An antibody Fv against a DUF4115 domain from Deinococcus

The starting design is an antibody Fv that rests on its target, a DUF4115 domain-containing protein from Deinococcus, mainly through the loops of VH. All structures and binding effects described here are computed, and none has been measured.

Target sequence: MTIRFAGQSWVRVTDREGQVLYEGVPPVGSVVKYPPGVSVRAGNAGAVQVRVGGGPEQAMGGAGQVVTRQY

Starting design: VH: QVQLVQSGAEVKKPGASVKVSCKASGYTFTTKAINWVRQATGQGLEWMGGMVPLFDFAGYAQKFQGRVTMTTNTAISTAYMELSSLRSEDTAVYYCVRLNYYDGGYGYSASLDPWGQGTLVTVSS VL: QSVLTQPPSASGTPGQRVTISCSGSSSNILSDYVSWYQQLPGTAPKLLIYSNNKRPSGVPDRFSGSKSGTSASLAIGGLQSEDEADYYCAARDKGSSLYTVFGGGTRLTVL

Numbering is sequential along each chain, and binder residues are marked VH or VL. In CDR-H2, VH Phe55 lies against the target's Phe5, Tyr22, Pro26, Pro27, Ser30 and Val32, flanked by VH Leu54 and Phe57. In CDR-H3, VH Tyr101 and Tyr108 both pack against target Trp10 and Val25, while VH Asp103 forms a salt bridge with target Arg41. VH Thr31 in CDR-H1 meets target Leu21, and CDR-L3 reaches target Gln8 and Val25. This design is the initial lead, and each candidate is made from the current lead and compared with it.

The first candidate, VH T31I + F55N + Y102W, is predicted to hurt binding severely. No reliable pose emerges, so its new contacts are unknown. In the lead, VH Thr31 rests on target Leu21, VH Tyr102 grazes target Trp10, and VH Phe55 covers the largely nonpolar patch around target Tyr22. A small polar amide is a likely misfit for that patch, but the three changes cannot be separated.

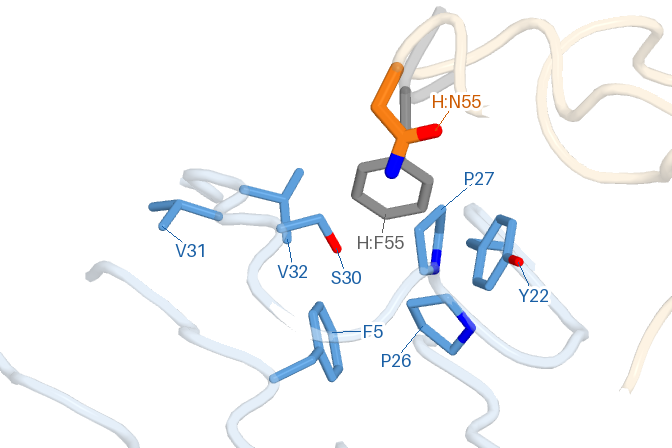
VH F55N, laid onto the earlier pose beside target Phe5, Tyr22, Pro26, Pro27 and Val32, with the old side chain gray, the new one orange and target residues blue. The close-ups each come from a single predicted structure, whose polar contacts are dashed; only those that persist from model to model count as bonds in the text.

With VH F55Y alone, the modelled interface is far less stable. Again the complex cannot be placed with confidence. Tyrosine adds only a hydroxyl to the ring that lay among target Phe5, Tyr22, Pro26 and Val32, which suggests that the site lacks either room for that group or a hydrogen-bonding partner to repay its burial.

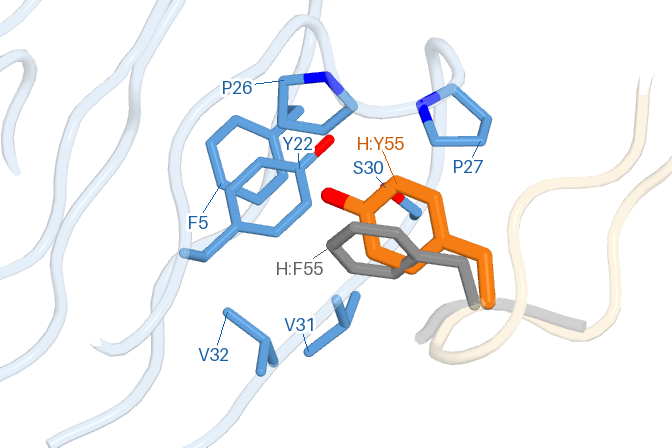
VH F55Y, laid onto the earlier pose beside target Phe5, Tyr22, Pro26, Pro27 and Val32.

VH Y108F gives about the same predicted affinity as the current lead. The ring still packs against target Trp10 and Val25, but the hydrogen bond to target Gln8 goes with the hydroxyl. That bond appears to be worth little, perhaps because water can replace it. The lead keeps its tyrosine.

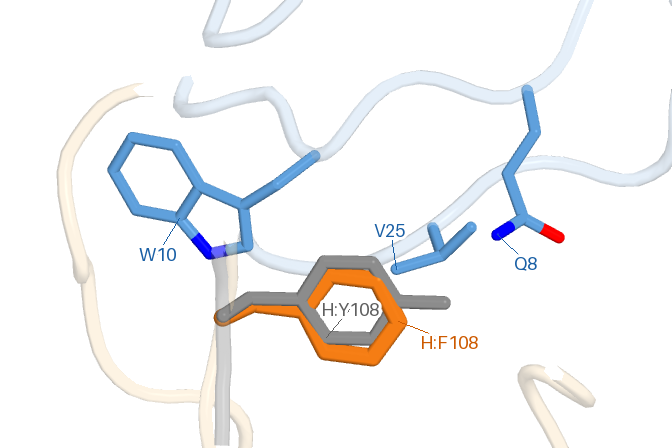
VH Y108F with target Gln8, Trp10 and Val25.

Modelling suggests that with VH F29L the binder gains affinity. Neither phenylalanine nor leucine at this CDR-H1 position touches the target steadily, so contacts do not explain the gain. The position commonly points inward in antibodies, and a smaller side chain may let the loop settle differently. This candidate becomes the current lead.

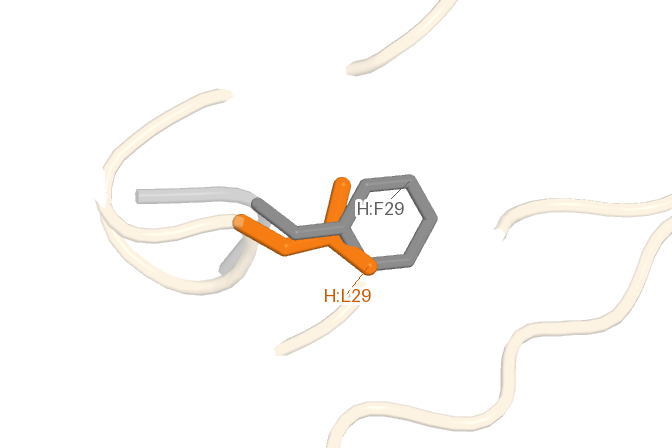
VH F29L, with no target residue close enough to be drawn.

For VH G104N, the prediction is essentially no effect on binding. This CDR-H3 residue has no lasting contact with the target before or after. Asparagine tolerates many of the backbone shapes that glycine adopts, which may be why the loop accepts it. The lead is unchanged.

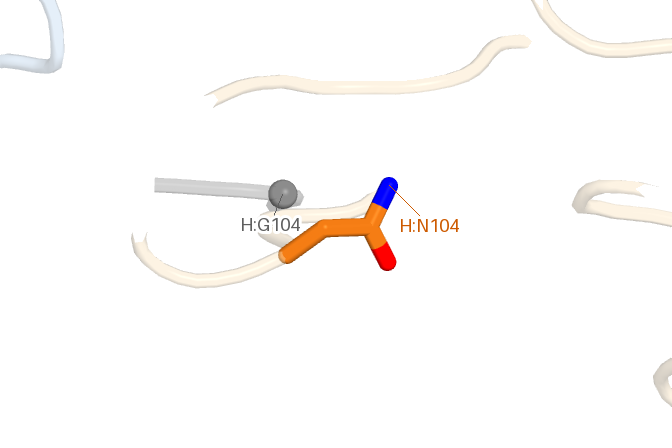
VH G104N, with no target residue near enough to be shown.

VL S97I matches the current lead in predicted binding. Serine at this CDR-L3 position packs against target Val25. Isoleucine keeps that contact and reaches target Pro27, which VH Val52 now also meets. The added nonpolar contact brings no evident benefit, and the change is not kept.

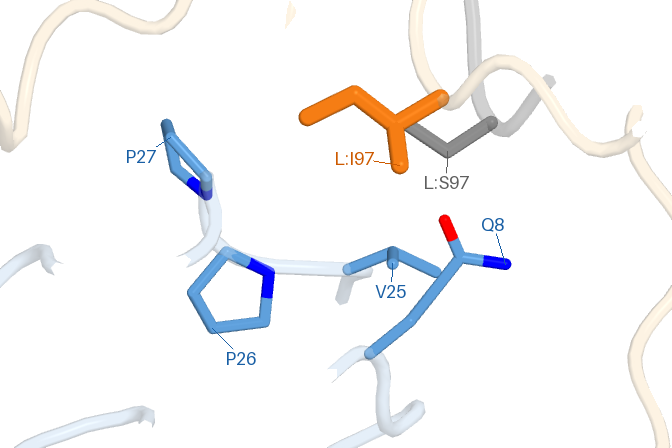
VL S97I with target Gln8, Val25, Pro26 and Pro27.

The candidate VH T31F + VH Y101F + VL D93Y is expected to bind much more weakly. In the current lead, VH Thr31 touches target Leu21 and makes a backbone-to-backbone hydrogen bond with the strand residue Glu23. Phenylalanine keeps the packing but loses the bond. VH Phe101 stays on target Gly24 and Val25 but gives up Trp10, while VL position 93 remains out of steady contact. Either lost interaction could contribute to the decline.

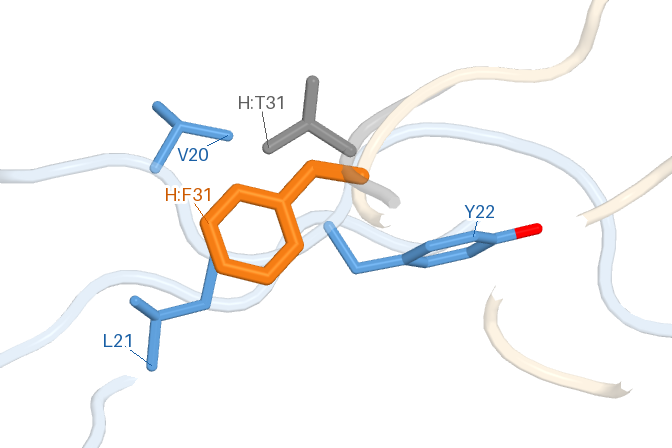
VH T31F with target Val20, Leu21 and Tyr22.

After VH T31W + F57Y + Y101V, the computed interface is much less stable. There is no dependable pose to inspect. Tryptophan puts a bulky ring where VH Thr31 approaches the target strand, tyrosine adds a hydroxyl to the ring resting on target Pro27, and valine probably cannot span target Trp10, Gly24 and Val25 as VH Tyr101 does. Any of these might be responsible.

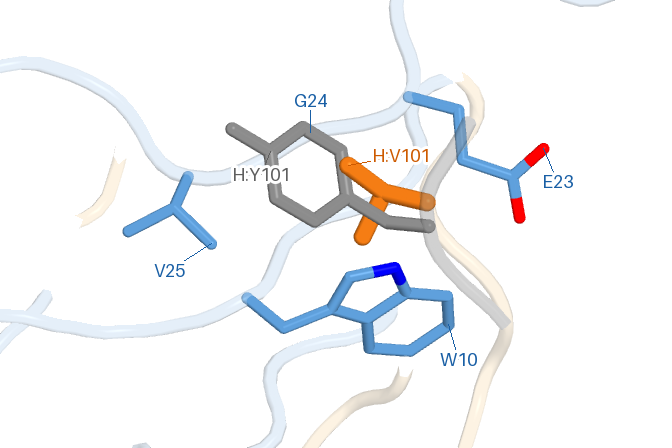
VH Y101V with target Trp10, Glu23, Gly24 and Val25.

VH K32Y + VH Y106D + VL G95S yields a gain in predicted affinity. VH Lys32 only brushed target Glu23, whereas tyrosine both packs against it and forms a hydrogen bond to it. VH Asp106 gives up the old tyrosine's packing on target Asn44 and Gly64 and just grazes Val66. VL Ser95 loses a faint contact with target Gln8.

The neighbours shift too. VH Thr31 moves from target Leu21 to Val20 and Tyr22, VH Tyr101 trades target Val25 for Glu23, and VH Phe55 loses target Phe5. A closer fit around Glu23 is a plausible source of the gain, though no change is tested alone. All three pass into the new lead.

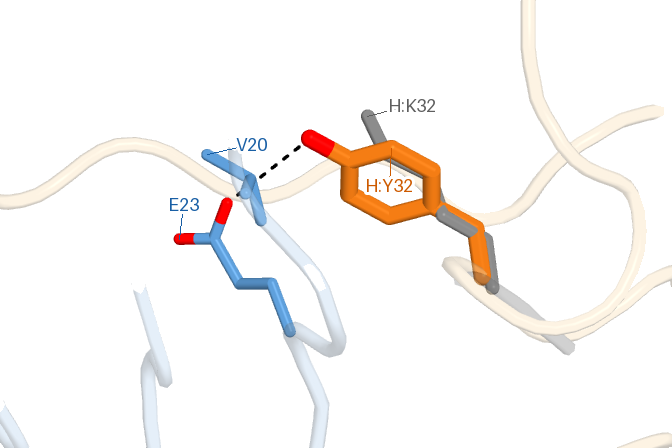
VH K32Y with target Val20 and Glu23.

With VH Y101S, the model suggests that the binder loses affinity. The tyrosine lay across target Trp10, Glu23 and Gly24, and serine only skims them. VH Asp103 also loses a salt bridge that it makes with target Arg12 in the current lead, although VH Phe55 regains target Phe5. The ring seems to supply packing and may also steady CDR-H3, so it stays.

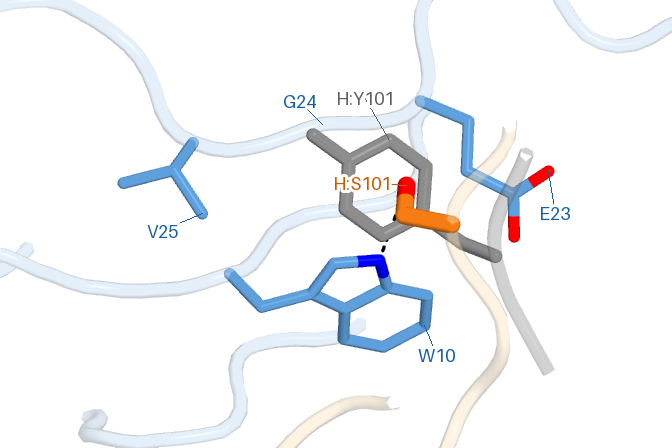
VH Y101S with target Trp10, Glu23, Gly24 and Val25.

For VH Y101F + VH D106N + VL S97R, the prediction is sharply reduced binding. The model finds no convincing placement. The changes remove the hydroxyl from the ring beside target Glu23, neutralize a residue that grazes target Val66, and put a long, charged side chain next to target Val25. Both candidates carrying VH Y101F fare poorly, but each has other changes, so the hydroxyl's importance remains uncertain.

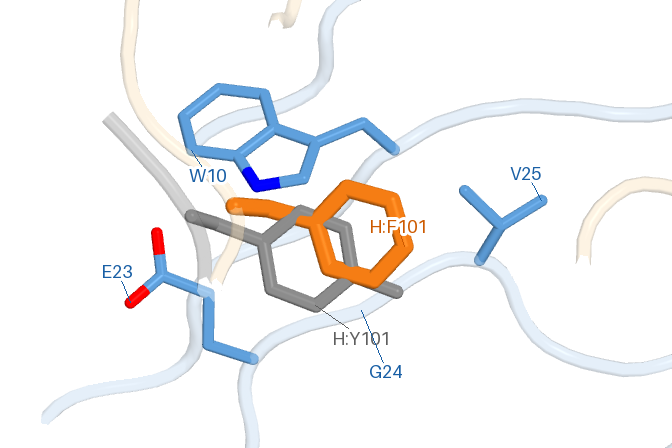
VH Y101F, laid onto the earlier pose beside target Trp10, Glu23, Gly24 and Val25.

VH Y32F + F55V + Y101K falls far below the current lead in predicted binding. Its position on the target is unresolved. Phenylalanine cannot make the hydrogen bond from VH Tyr32 to target Glu23, valine offers less surface to the patch around target Tyr22, and lysine replaces the ring on target Trp10. Any attraction between that lysine and Glu23 is apparently not enough to compensate.

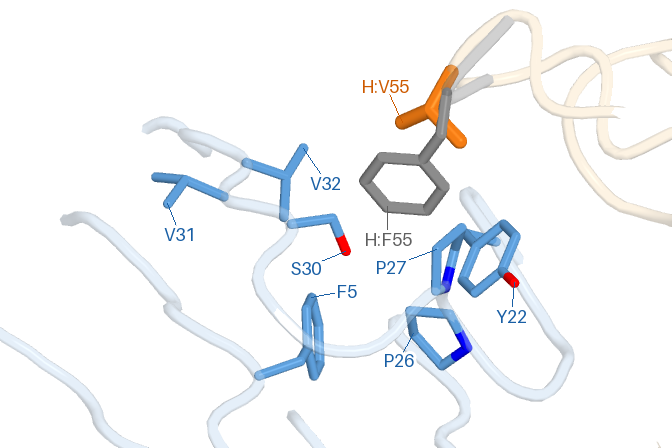
VH F55V, laid onto the earlier pose beside target Phe5, Tyr22, Pro26, Pro27 and Val32.

The candidate VH P53I + G104N + Y108R is predicted to help binding. None of the new side chains contacts the target steadily, and VH Arg108 abandons the tyrosine's packing on target Trp10 and Val25. The new contacts arise in CDR-H2, where VH Val52 meets target Tyr22 and VH Phe55 recovers target Phe5. Replacing the neighbouring proline may let that loop seat better. VH G104N was neutral alone in an earlier lead, which points toward the other two changes without distinguishing them. This candidate becomes the current lead.

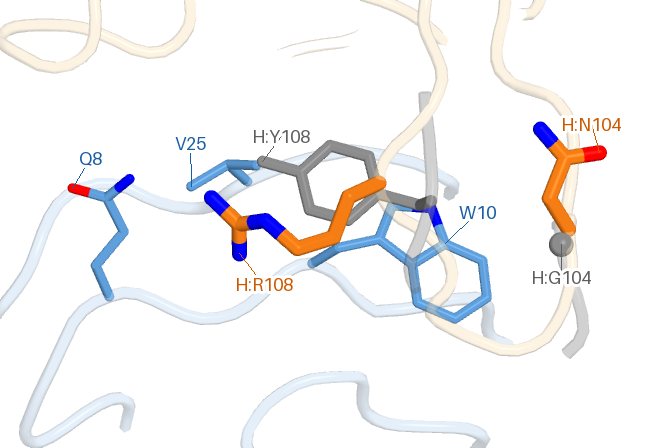
VH Y108R and G104N with target Gln8, Trp10 and Val25.

The interface after VH Y101H + VH D103V + VL S97H is predicted to be far less stable. No trustworthy pose results. In the lead, VH Asp103 packs against target Trp10 and pairs with target Arg12 and Arg41, and valine cannot form those salt bridges. Histidine also puts a smaller, more polar ring at VH position 101 and a bulkier group beside target Val25 at VL position 97. The lost charge pairing is a reasonable suspect, but it is not isolated.

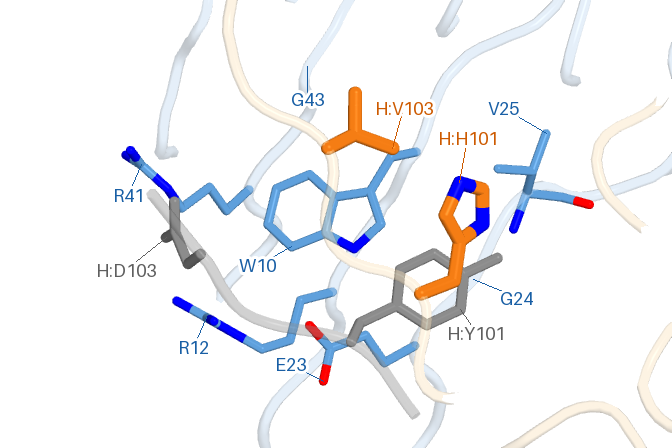
VH Y101H and D103V, laid onto the earlier pose beside target Trp10, Arg12, Glu23 and Arg41.

VH T30L + Y32K + V52W brings a large loss of predicted affinity. VH Leu30, like the threonine before it, makes only glancing contact. VH Lys32 forms a salt bridge with target Glu23 in place of the tyrosine's packing and hydrogen bond. VH Trp52 keeps target Pro27 and bonds to the backbone of Val25, but loses Tyr22. Meanwhile VH Thr31 comes away from target Val20 and Tyr22, and VH Phe55 from Val32. The large indole may wedge the surfaces apart; in any case, the new polar bonds do not appear to offset the lost packing.

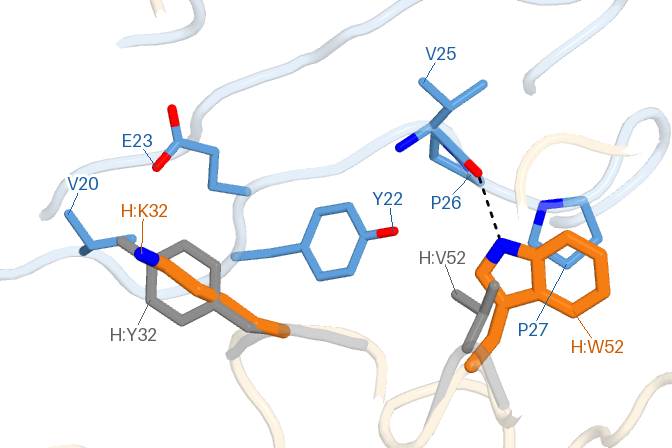
VH V52W and Y32K with target Val20, Tyr22, Glu23, Val25 and Pro27.

When VH Y101S is made in the current lead, modelling suggests a loss of affinity. Serine packs against target Glu23 but leaves Trp10 and Gly24. The same result in two different leads supports the inference that this position needs the breadth of a ring.

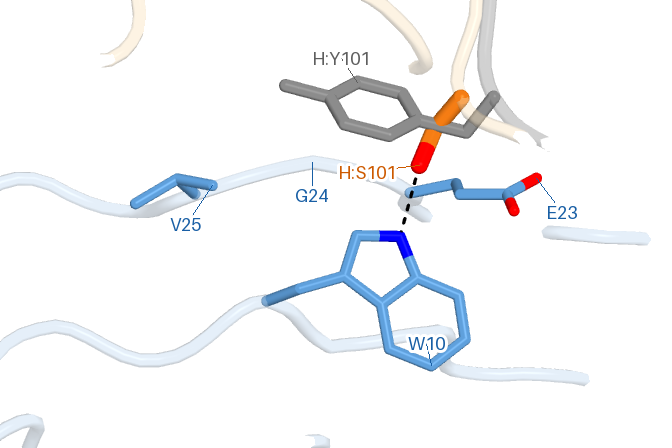
VH Y101S beside target Trp10, Glu23, Gly24 and Val25.

For VH V52R + VH G107N + VL S97G, the forecast is much weaker binding. The model cannot settle on a pose. Arginine brings length and charge to where VH Val52 fits against target Tyr22 and Pro27. Asparagine may disturb the backbone hydrogen bond from VH Gly107 to target Trp10, and glycine removes the VL side chain resting on target Val25. Their separate effects are unknown.

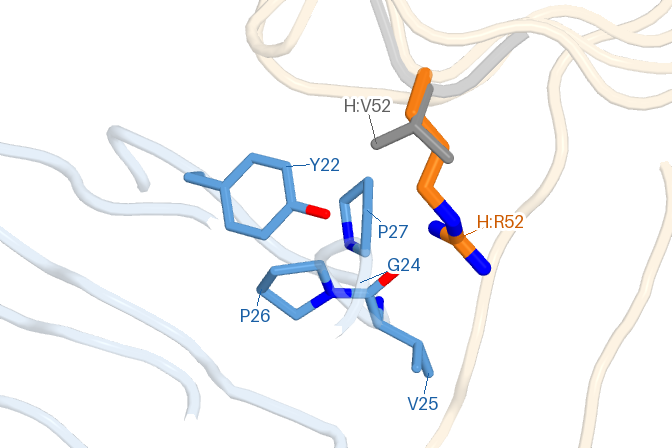
VH V52R, laid onto the earlier pose beside target Tyr22, Val25, Pro26 and Pro27.

The best design overall is the lead that emerged with VH P53I + G104N + Y108R. Relative to the start, it carries VH F29L + K32Y + P53I + G104N + Y106D + Y108R and VL G95S. Its predicted binding is far better, and its interface is modelled with confidence.

Final design: VH: QVQLVQSGAEVKKPGASVKVSCKASGYTLTTYAINWVRQATGQGLEWMGGMVILFDFAGYAQKFQGRVTMTTNTAISTAYMELSSLRSEDTAVYYCVRLNYYDNGDGRSASLDPWGQGTLVTVSS VL: QSVLTQPPSASGTPGQRVTISCSGSSSNILSDYVSWYQQLPGTAPKLLIYSNNKRPSGVPDRFSGSKSGTSASLAIGGLQSEDEADYYCAARDKSSSLYTVFGGGTRLTVL

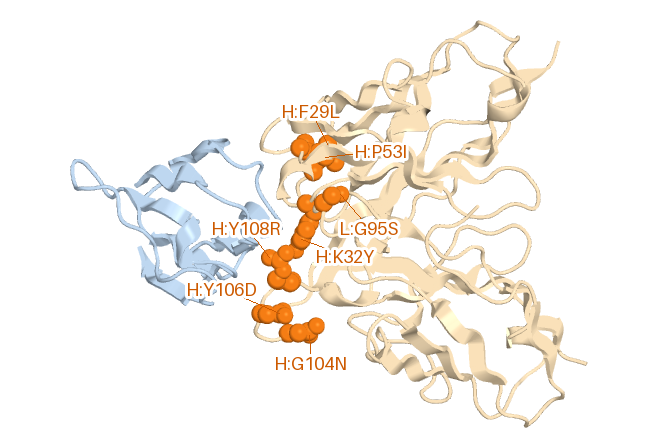
The final complex, with the target pale blue, the binder pale orange and side chains that differ from the start as orange spheres.

The predictions favor a binder that covers the target's nonpolar patch around Phe5, Tyr22, Pro26, Pro27 and Val32 with phenylalanine at VH 55, supported by a compact VH Val52 and the hydrophobic VH Leu54 and Phe57. Along the strand bearing target Glu23, they favor a small VH Thr31 with its backbone hydrogen bond, and VH Tyr32 to supply both packing and a polar partner. In CDR-H3, they favor tyrosine at VH 101 across target Trp10, Glu23 and Gly24, and an acidic VH Asp103 between target Arg12 and Arg41. VH Gly105 and Gly107 add backbone hydrogen bonds to target Arg41 and Trp10, respectively.

The clearest things to avoid are a hydroxyl on the ring at VH 55 and shrinking VH 101 to serine. Bulk at VH 31 or 52 and loss of the charge at VH 103 also look unfavorable, though the evidence comes only from combined changes. VH 104 and 108 are more permissive, and VL 97 accepts serine or isoleucine. Extra contacts alone do not ensure better predicted binding, while a residue away from the interface, such as VH Leu29, can improve it.